Reshaping an antibody against an HTH domain-containing protein

The starting design is an antibody Fv that sits across helices, loops and strands of its target, an HTH domain-containing protein from Enterobacteriaceae. The binding described here is all prediction, with structures and outcomes computed rather than measured.

The target: MFERQTRGSRMISIIIELYQSGSNTIDTLEEKFNVGTRTIYRDLEQLEPMVIRTSKGTYGLTTHVYRVLSRFIPNNTPD

The starting antibody, numbered sequentially along each chain: VH: QVQLVQSGAEVKKPGASVKVSCKASGYSIDDASMHWVRQAPGQGLEYMGWIMPVFDLTNYAQKFQGRVTMTRDTSISTVYMEVRRLRSDDTAVYYCATLTSWSDVWGQGTLVTVSS VL: DIVMTQSPSSLSASVGDRVTITCRASQNIGENLHWYQHEPGKAPKLLIYAADDLQGGVTSRFSGSGSGTDFTLTISTLQPEDFATYYCLQYYDFSYTFGGGTKVDIK

A model of the two together, with the target as the first chain:
Amino acid sequence: MFERQTRGSRMISIIIELYQSGSNTIDTLEEKFNVGTRTIYRDLEQLEPMVIRTSKGTYGLTTHVYRVLSRFIPNNTPD
Amino acid sequence: QVQLVQSGAEVKKPGASVKVSCKASGYSIDDASMHWVRQAPGQGLEYMGWIMPVFDLTNYAQKFQGRVTMTRDTSISTVYMEVRRLRSDDTAVYYCATLTSWSDVWGQGTLVTVSS
Amino acid sequence: DIVMTQSPSSLSASVGDRVTITCRASQNIGENLHWYQHEPGKAPKLLIYAADDLQGGVTSRFSGSGSGTDFTLTISTLQPEDFATYYCLQYYDFSYTFGGGTKVDIK
């Protein structure tokens, strides 16, 4: 029960992180979420087809997901 | 060892429906999307659609919109794919698959024959 | 849906030949394309993902290139075990489409 809720919150946070960064490596995701490699791979597999491997060691959102999120988080400039 | 085991072959008449099951073992179906692909005799692979069981989210190829429904039962690690209003050109082997770069697992295929 | 036009539909080649197979997408799909090998009686096998990345366990005789709308699979030195049908699969924006396939016959 607690694990399911924690995973759900982390999955949403990964989507938002990829939206903000454009793409990210496994190592960077491990560091940002303070979890092991197995956990990050499991989360990324769970998020397909929303998240794809775009190149070696790099993961990003599909164009559709990026476009949808941009309607909820419109064109804000990072401080 | 991830395995996908599909239900057995079916023979249907035109106008009927077919529901094919795909049972996953070695992982929870909430952990990955499931994709359906078919191959008619003498033809290539044709993509049908996907389900993300964790979100109960589906997407169907335009050709199958309105005729295909994908559902899940997490308690038995199973995804279902139903094709309604079958036609003779729906005769094919139907596959479930993970279709990911880090998991490339396919079911054994289910032959569905539609004939009068 | 995005249409994938794959060519040629079939070819015959000798062991040792260089084989080139192409897919063209009806719109820009970036690098969102996989290449599969399908032998009769076996499940399809992923060869190349994200247009040009070699899948683990796949021989380096296979390579992929391209982005946008034009994509190429190359077999550098054809071997007897490469007799199969090859498919591209685009996965742009939730949508998935296979190309029509290329049957490679080895003389």

Heavy-chain Trp50, Met52 and Trp102 gather around the target's loop from Glu48 to Met50, while heavy-chain Asp31 forms salt bridges with target Arg7 and Arg42. The light chain covers the strand carrying Ile52 and Arg53 and reaches His64 and Val65. This design is the current lead, and each step is compared with whichever design holds that place.

What happens with lysine in place of heavy-chain Ser33 and methionine in place of light-chain Tyr92? The pair is predicted to destabilize the complex severely, leaving no reliable pose. Ser33 sits at the edge of target Glu45, Glu48 and Pro49, and Tyr92 rests on target Thr63. Lysine might suit those acids in charge but lack room.

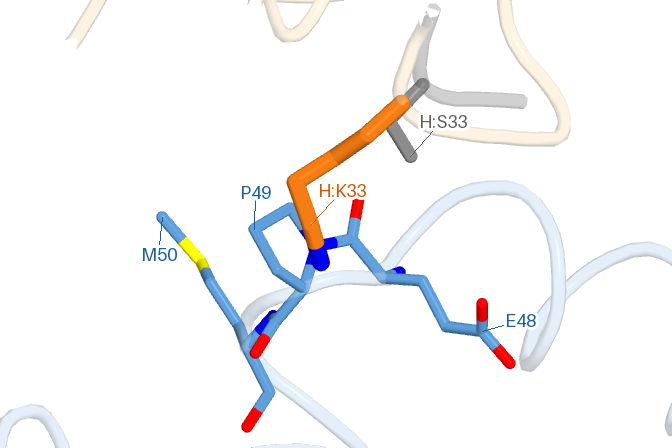
Lysine in place of heavy-chain Ser33, overlaid on the earlier pose near target Glu48, Pro49 and Met50, with the old side chain gray, the new one orange and the target blue. Dashes in these pictures mark polar contacts in a single prediction; the discussion ignores those that don't recur across predictions.

How about leucine in place of heavy-chain Met52 and isoleucine in place of light-chain Phe94? Predicted binding is far weaker, and the antibody finds no convincing placement. Met52 lies along target Leu47 through Met50, a surface that branched leucine may follow less easily. Phe94 covers target Met50, His64 and Val65.

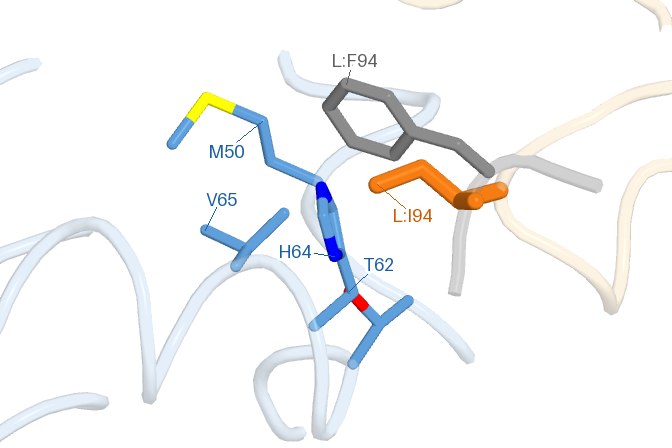
Isoleucine in place of light-chain Phe94, near target Met50, His64 and Val65.

The next step puts threonine and proline in place of heavy-chain Ser33 and Ser101, and asparagine and glycine in place of light-chain Asp93 and Phe94. How does it fare? It is predicted to bind much more weakly, with no dependable pose. Both serines only graze the target, but Asp93 hydrogen-bonds to the backbone of target His64, and glycine removes the neighboring Phe94 ring. Any of the four could be responsible.

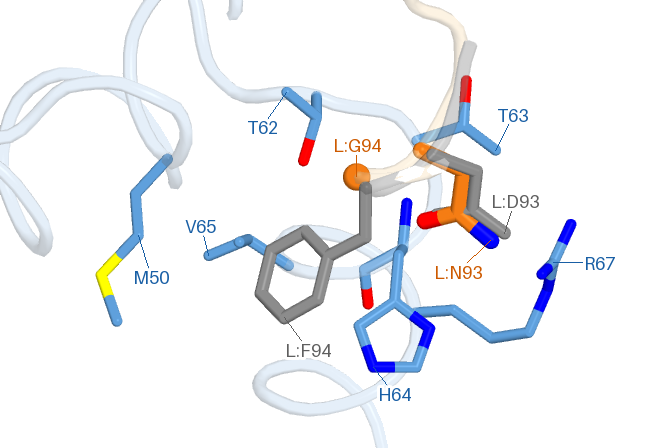
Asparagine and glycine in place of light-chain Asp93 and Phe94, overlaid near target Thr63, His64 and Val65.

What comes of alanine in place of heavy-chain Asp31 and tryptophan in place of heavy-chain Met52? A large destabilization is predicted, and the pose becomes uncertain. Alanine cannot form salt bridges with target Arg7 and Arg42, and a rigid tryptophan may fit poorly where methionine bends along the loop.

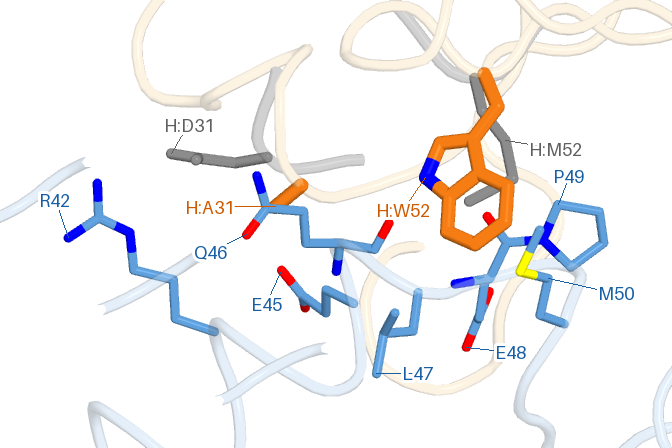
Alanine and tryptophan in place of heavy-chain Asp31 and Met52, overlaid near target Arg42 and Leu47 through Met50.

And isoleucine and methionine in place of heavy-chain Ala32 and Ser33? These are predicted to weaken binding sharply, with no trustworthy pose. The small originals skim target Glu45, Gln46, Glu48 and Pro49, so extra bulk may crowd the first heavy-chain loop.

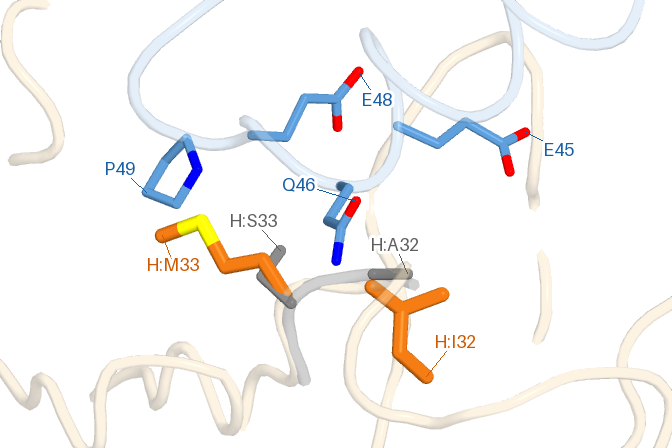
Isoleucine and methionine in place of heavy-chain Ala32 and Ser33, overlaid near target Glu45, Gln46, Glu48 and Pro49.

What do leucine and isoleucine do in place of heavy-chain Phe55 and Leu57? They are predicted to destabilize the complex greatly, and no clear pose emerges. Phe55 lies against target Met11 and Leu47, whereas Leu57 has no lasting contact. The lost ring is the likelier cause, though it is not tested alone.

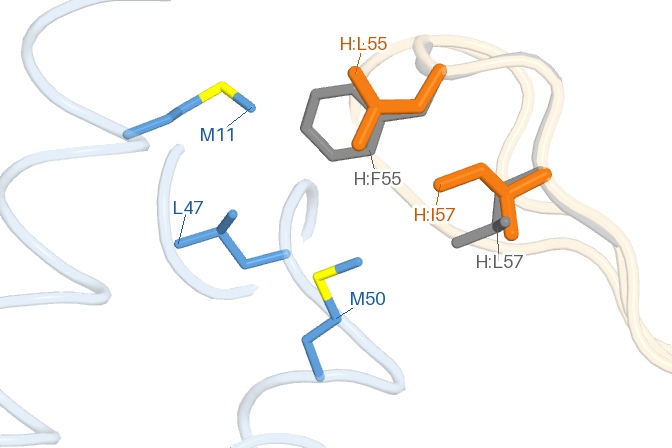
Leucine and isoleucine in place of heavy-chain Phe55 and Leu57, overlaid near target Met11, Leu47 and Met50.

What about isoleucine in place of heavy-chain Val54 and phenylalanine in place of light-chain Tyr91? This design is predicted to bind more tightly and becomes the current lead. Both new side chains touch the target only lightly, Ile54 at Gly8 and Phe91 at Glu48 and Ile52. Elsewhere, heavy-chain Trp102 gains a hydrogen bond to target Glu45 and light-chain Asn32 gains one to the backbone of target Arg53, while the Arg42 salt bridge goes. The benefit may come from a shift in seating.

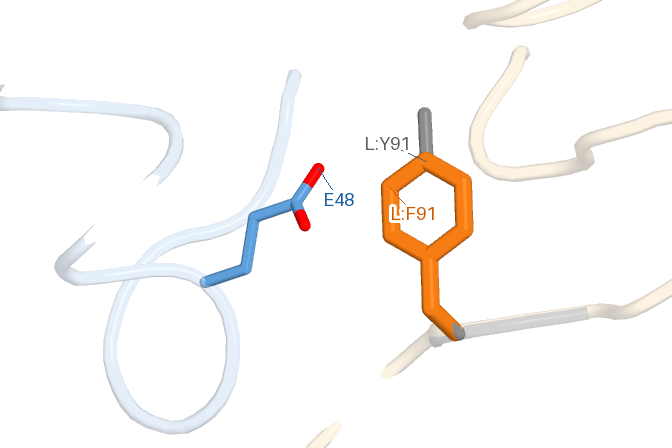
Phenylalanine in place of light-chain Tyr91 near target Glu48, with the old binder overlaid on the new pose.

How does the complex take threonine in place of heavy-chain Ser101 and tyrosine in place of light-chain Gly30? Predicted binding is about the same, so neither swap is kept. Tyr30 reaches target Thr54, where glycine offered nothing. But position 101 loses its hydrogen bond to target Glu45, and light-chain Asp93 loses its bonds to the target backbone, so gains and losses may cancel.

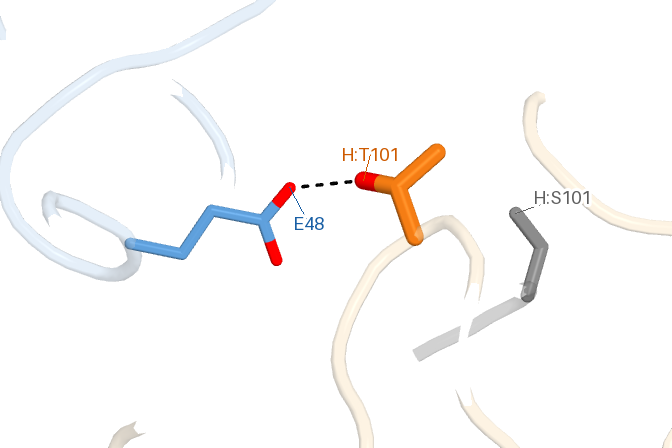
Threonine in place of heavy-chain Ser101 near target Glu48, with the old binder overlaid on the new pose.

What follows from isoleucine in place of both heavy-chain Leu99 and light-chain Phe94? The complex is predicted to be about as stable as before, and the current lead stays. Position 99 brushes target Glu48 either way. Ile94 keeps only target His64 from the ring's broad footprint, which suggests that the ring is dispensable and casts more suspicion on the earlier leucine at heavy-chain 52.

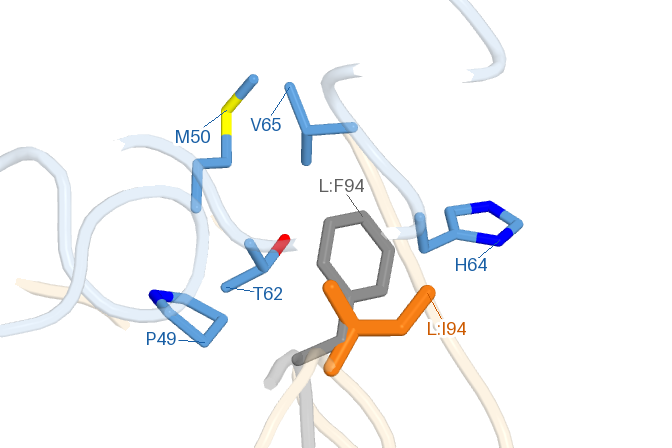
Isoleucine in place of light-chain Phe94, near target Pro49, Met50, His64 and Val65.

How do threonine and tyrosine fare in place of light-chain Asn32 and Asp93? The model predicts much weaker binding and cannot settle on a pose. Both originals hydrogen-bond to the target's backbone, Asn32 at Arg53 and Asp93 at Thr63 and His64. Such bonds depend on reach and angle, which the replacements may not match.

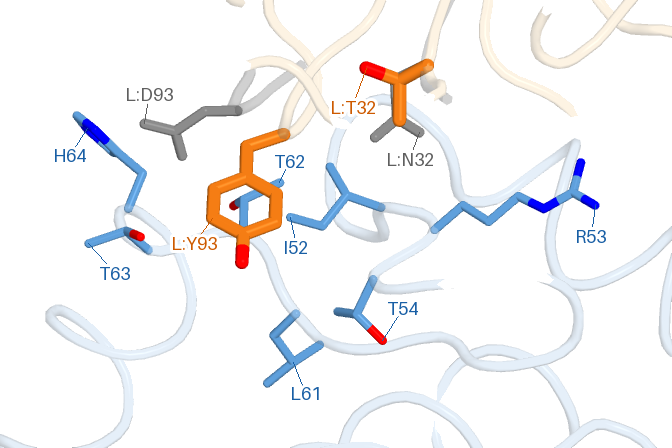
Threonine and tyrosine in place of light-chain Asn32 and Asp93, overlaid near target Ile52, Arg53, Thr63 and His64.

What if tyrosine goes in place of light-chain Gly30 and glycine in place of light-chain Tyr92? Together they are predicted to stabilize the complex, and both join the current lead. Tyr30 lies across target Ile52 and Thr54, taking over the Ile52 contact that position 92 largely gives up. Since Tyr30 brought no net gain in its earlier pairing, glycine may be making room for it.

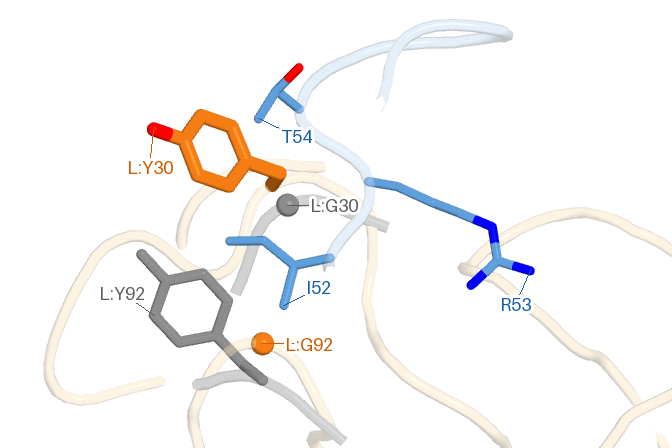
Tyrosine and glycine in place of light-chain Gly30 and Tyr92, near target Ile52, Arg53 and Thr54.

What is the effect of methionine and threonine in place of light-chain Gly92 and Asp93? Binding is predicted to be far weaker. Met92 gains packing against target Ile52, and Thr93 grazes target His64, where Asp93 grazed Ile52 and Thr62. These contacts do not explain so large a drop.

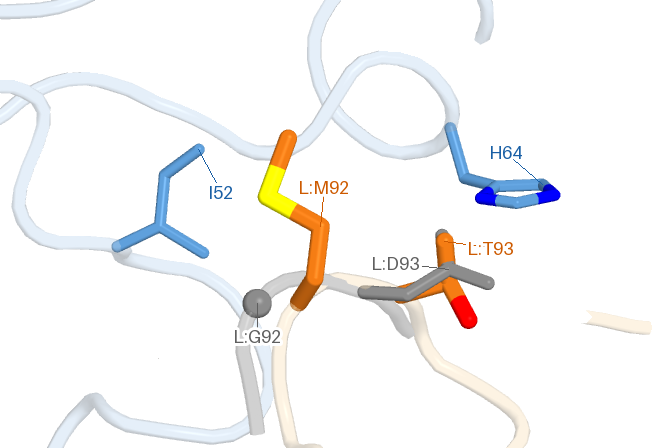
Methionine and threonine in place of light-chain Gly92 and Asp93, near target Ile52 and His64.

What about leucine and phenylalanine in place of heavy-chain Asp31 and Ser33? The swaps are predicted to destabilize the complex badly, leaving no credible pose. Leucine forfeits the salt bridge to target Arg7, and phenylalanine puts a large ring where serine just reaches target Pro49.

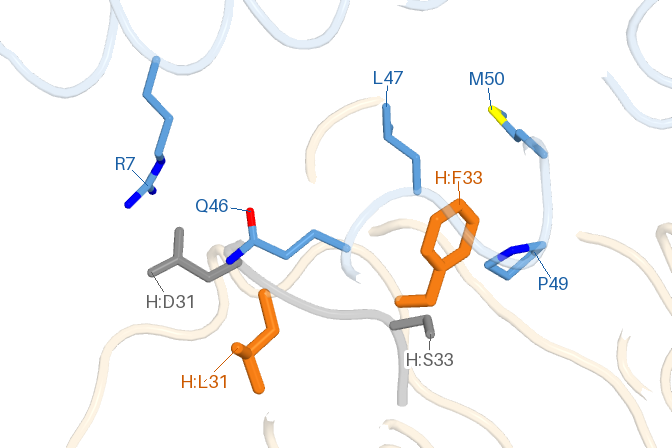
Leucine and phenylalanine in place of heavy-chain Asp31 and Ser33, near target Arg7, Gln46 and Pro49.

Another step sets isoleucine in place of heavy-chain Thr100, with asparagine, serine and leucine in place of light-chain Tyr30, Gly92 and Phe94. What results? It is predicted to bind more weakly. Ile100 presses a nonpolar side chain against charged target Glu48, and Asn30 loses the ring's packing on target Ile52 and Thr54. Ser92 adds little, and Leu94 keeps target His64 but drops Val65. The blame cannot be divided.

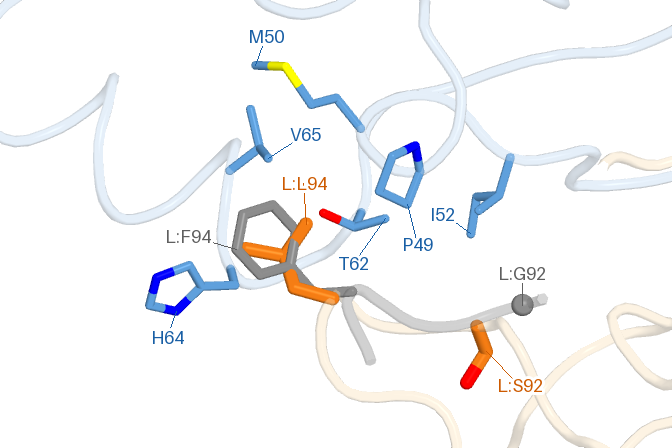
Serine and leucine in place of light-chain Gly92 and Phe94, near target Ile52, Thr62, His64 and Val65.

What happens with threonine in place of heavy-chain Asp30 and Ser101, and isoleucine in place of heavy-chain Leu99 and light-chain Phe94? This combination is predicted to bind far more tightly and becomes the current lead. Thr101 hydrogen-bonds to target Glu48 through both backbone and side chain, where serine bonded to Glu45. Thr30 newly brushes target Arg7, Ile99 still grazes Glu48, and Ile94 holds His64. Light-chain Glu31 also gains a salt bridge to target Arg53. Three of these swaps appeared in neutral steps, so the gain may depend on Thr30, the combination or the changed light chain.

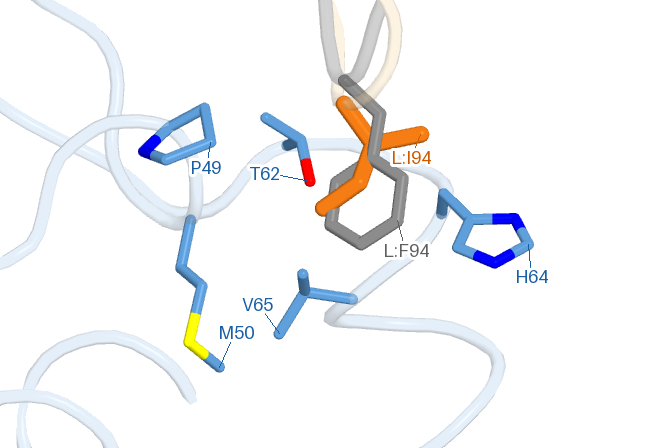
Isoleucine in place of light-chain Phe94, near target Met50, Thr62, His64 and Val65.

How do lysine and histidine perform in place of heavy-chain Ile99 and Thr100? The complex is predicted to be less stable. Lys99 only skims target Glu45 and Glu48, without a salt bridge. His100 loses threonine's hydrogen bond to Glu45, and heavy-chain Ser33 and Thr101 lose theirs to Glu48. Precise geometry seems to matter more here than opposite charge.

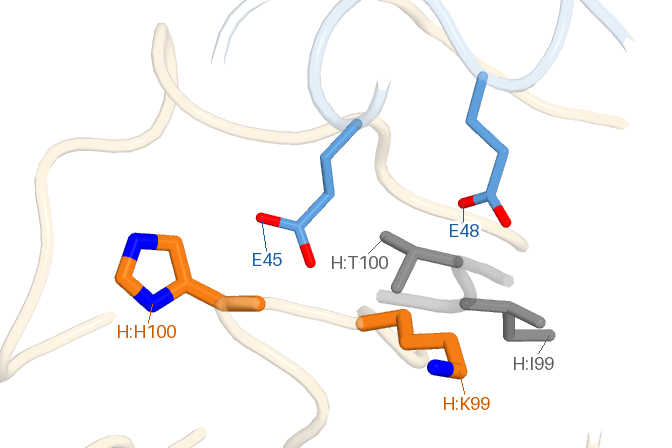
Lysine and histidine in place of heavy-chain Ile99 and Thr100 near target Glu45 and Glu48, with the old binder overlaid on the new pose.

And arginine, leucine, threonine and glycine in place of light-chain Tyr30, Asn32, Phe91 and Ile94, respectively? Predicted binding is much weaker. Arg30 keeps target Thr54 but loses Ile52, and Leu32 trades the backbone hydrogen bond at target Arg53 for packing on Ile52. Thr91 remains marginal, and Gly94 gives up target His64. These losses plausibly add up.

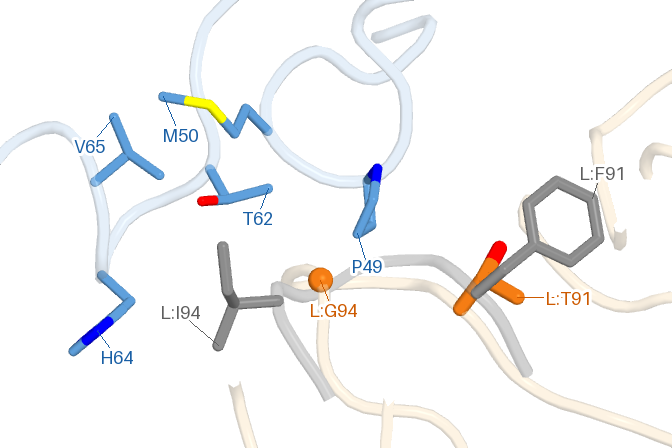
Threonine and glycine in place of light-chain Phe91 and Ile94, near target Pro49, Met50, His64 and Val65.

The best design overall carries heavy-chain Thr30, Ile54, Ile99 and Thr101 with light-chain Tyr30, Phe91, Gly92 and Ile94. It is predicted to bind far more tightly than the start, with a confidently modelled interface.

Its sequence: VH: QVQLVQSGAEVKKPGASVKVSCKASGYSITDASMHWVRQAPGQGLEYMGWIMPIFDLTNYAQKFQGRVTMTRDTSISTVYMEVRRLRSDDTAVYYCATITTWSDVWGQGTLVTVSS VL: DIVMTQSPSSLSASVGDRVTITCRASQNIYENLHWYQHEPGKAPKLLIYAADDLQGGVTSRFSGSGSGTDFTLTISTLQPEDFATYYCLQFGDISYTFGGGTKVDIK

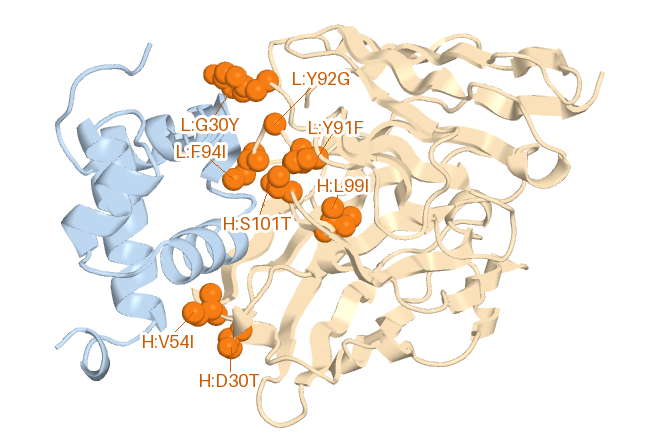
The final complex, with the target pale blue, the binder pale orange and side chains that differ from the start as orange spheres.

So what does this target want? At its acidic Glu45 and Glu48, the predictions favor small hydroxyl-bearing residues, namely heavy-chain Ser33, Thr100 and Thr101. Its basic residues suit acids, with heavy-chain Asp31 at Arg7 and light-chain Glu31 at Arg53 and Lys56. Its nonpolar patches suit hydrophobic cover: heavy-chain Trp50 and light-chain Tyr96 on Pro49, heavy-chain Met52 and Leu57 around Leu47 and Met50, and heavy-chain Ile54 and Phe55 on Met11 and Ile12. Heavy-chain Trp102 spans target Glu45 and Arg53.

Along the target's strand, the predictions favor a ring at light-chain 30 paired with glycine at 92, and light-chain Asn32 for its bond to the Arg53 backbone. Target His64 suits a sizable hydrophobic residue at light-chain 94, which need not be aromatic. They disfavor enlarging heavy-chain Ser33 or Thr100 and replacing heavy-chain Asp31, Met52 or Phe55, or light-chain Asn32 or Asp93. Because every step combines swaps, these preferences are inferences from patterns and remain unproven for any single residue.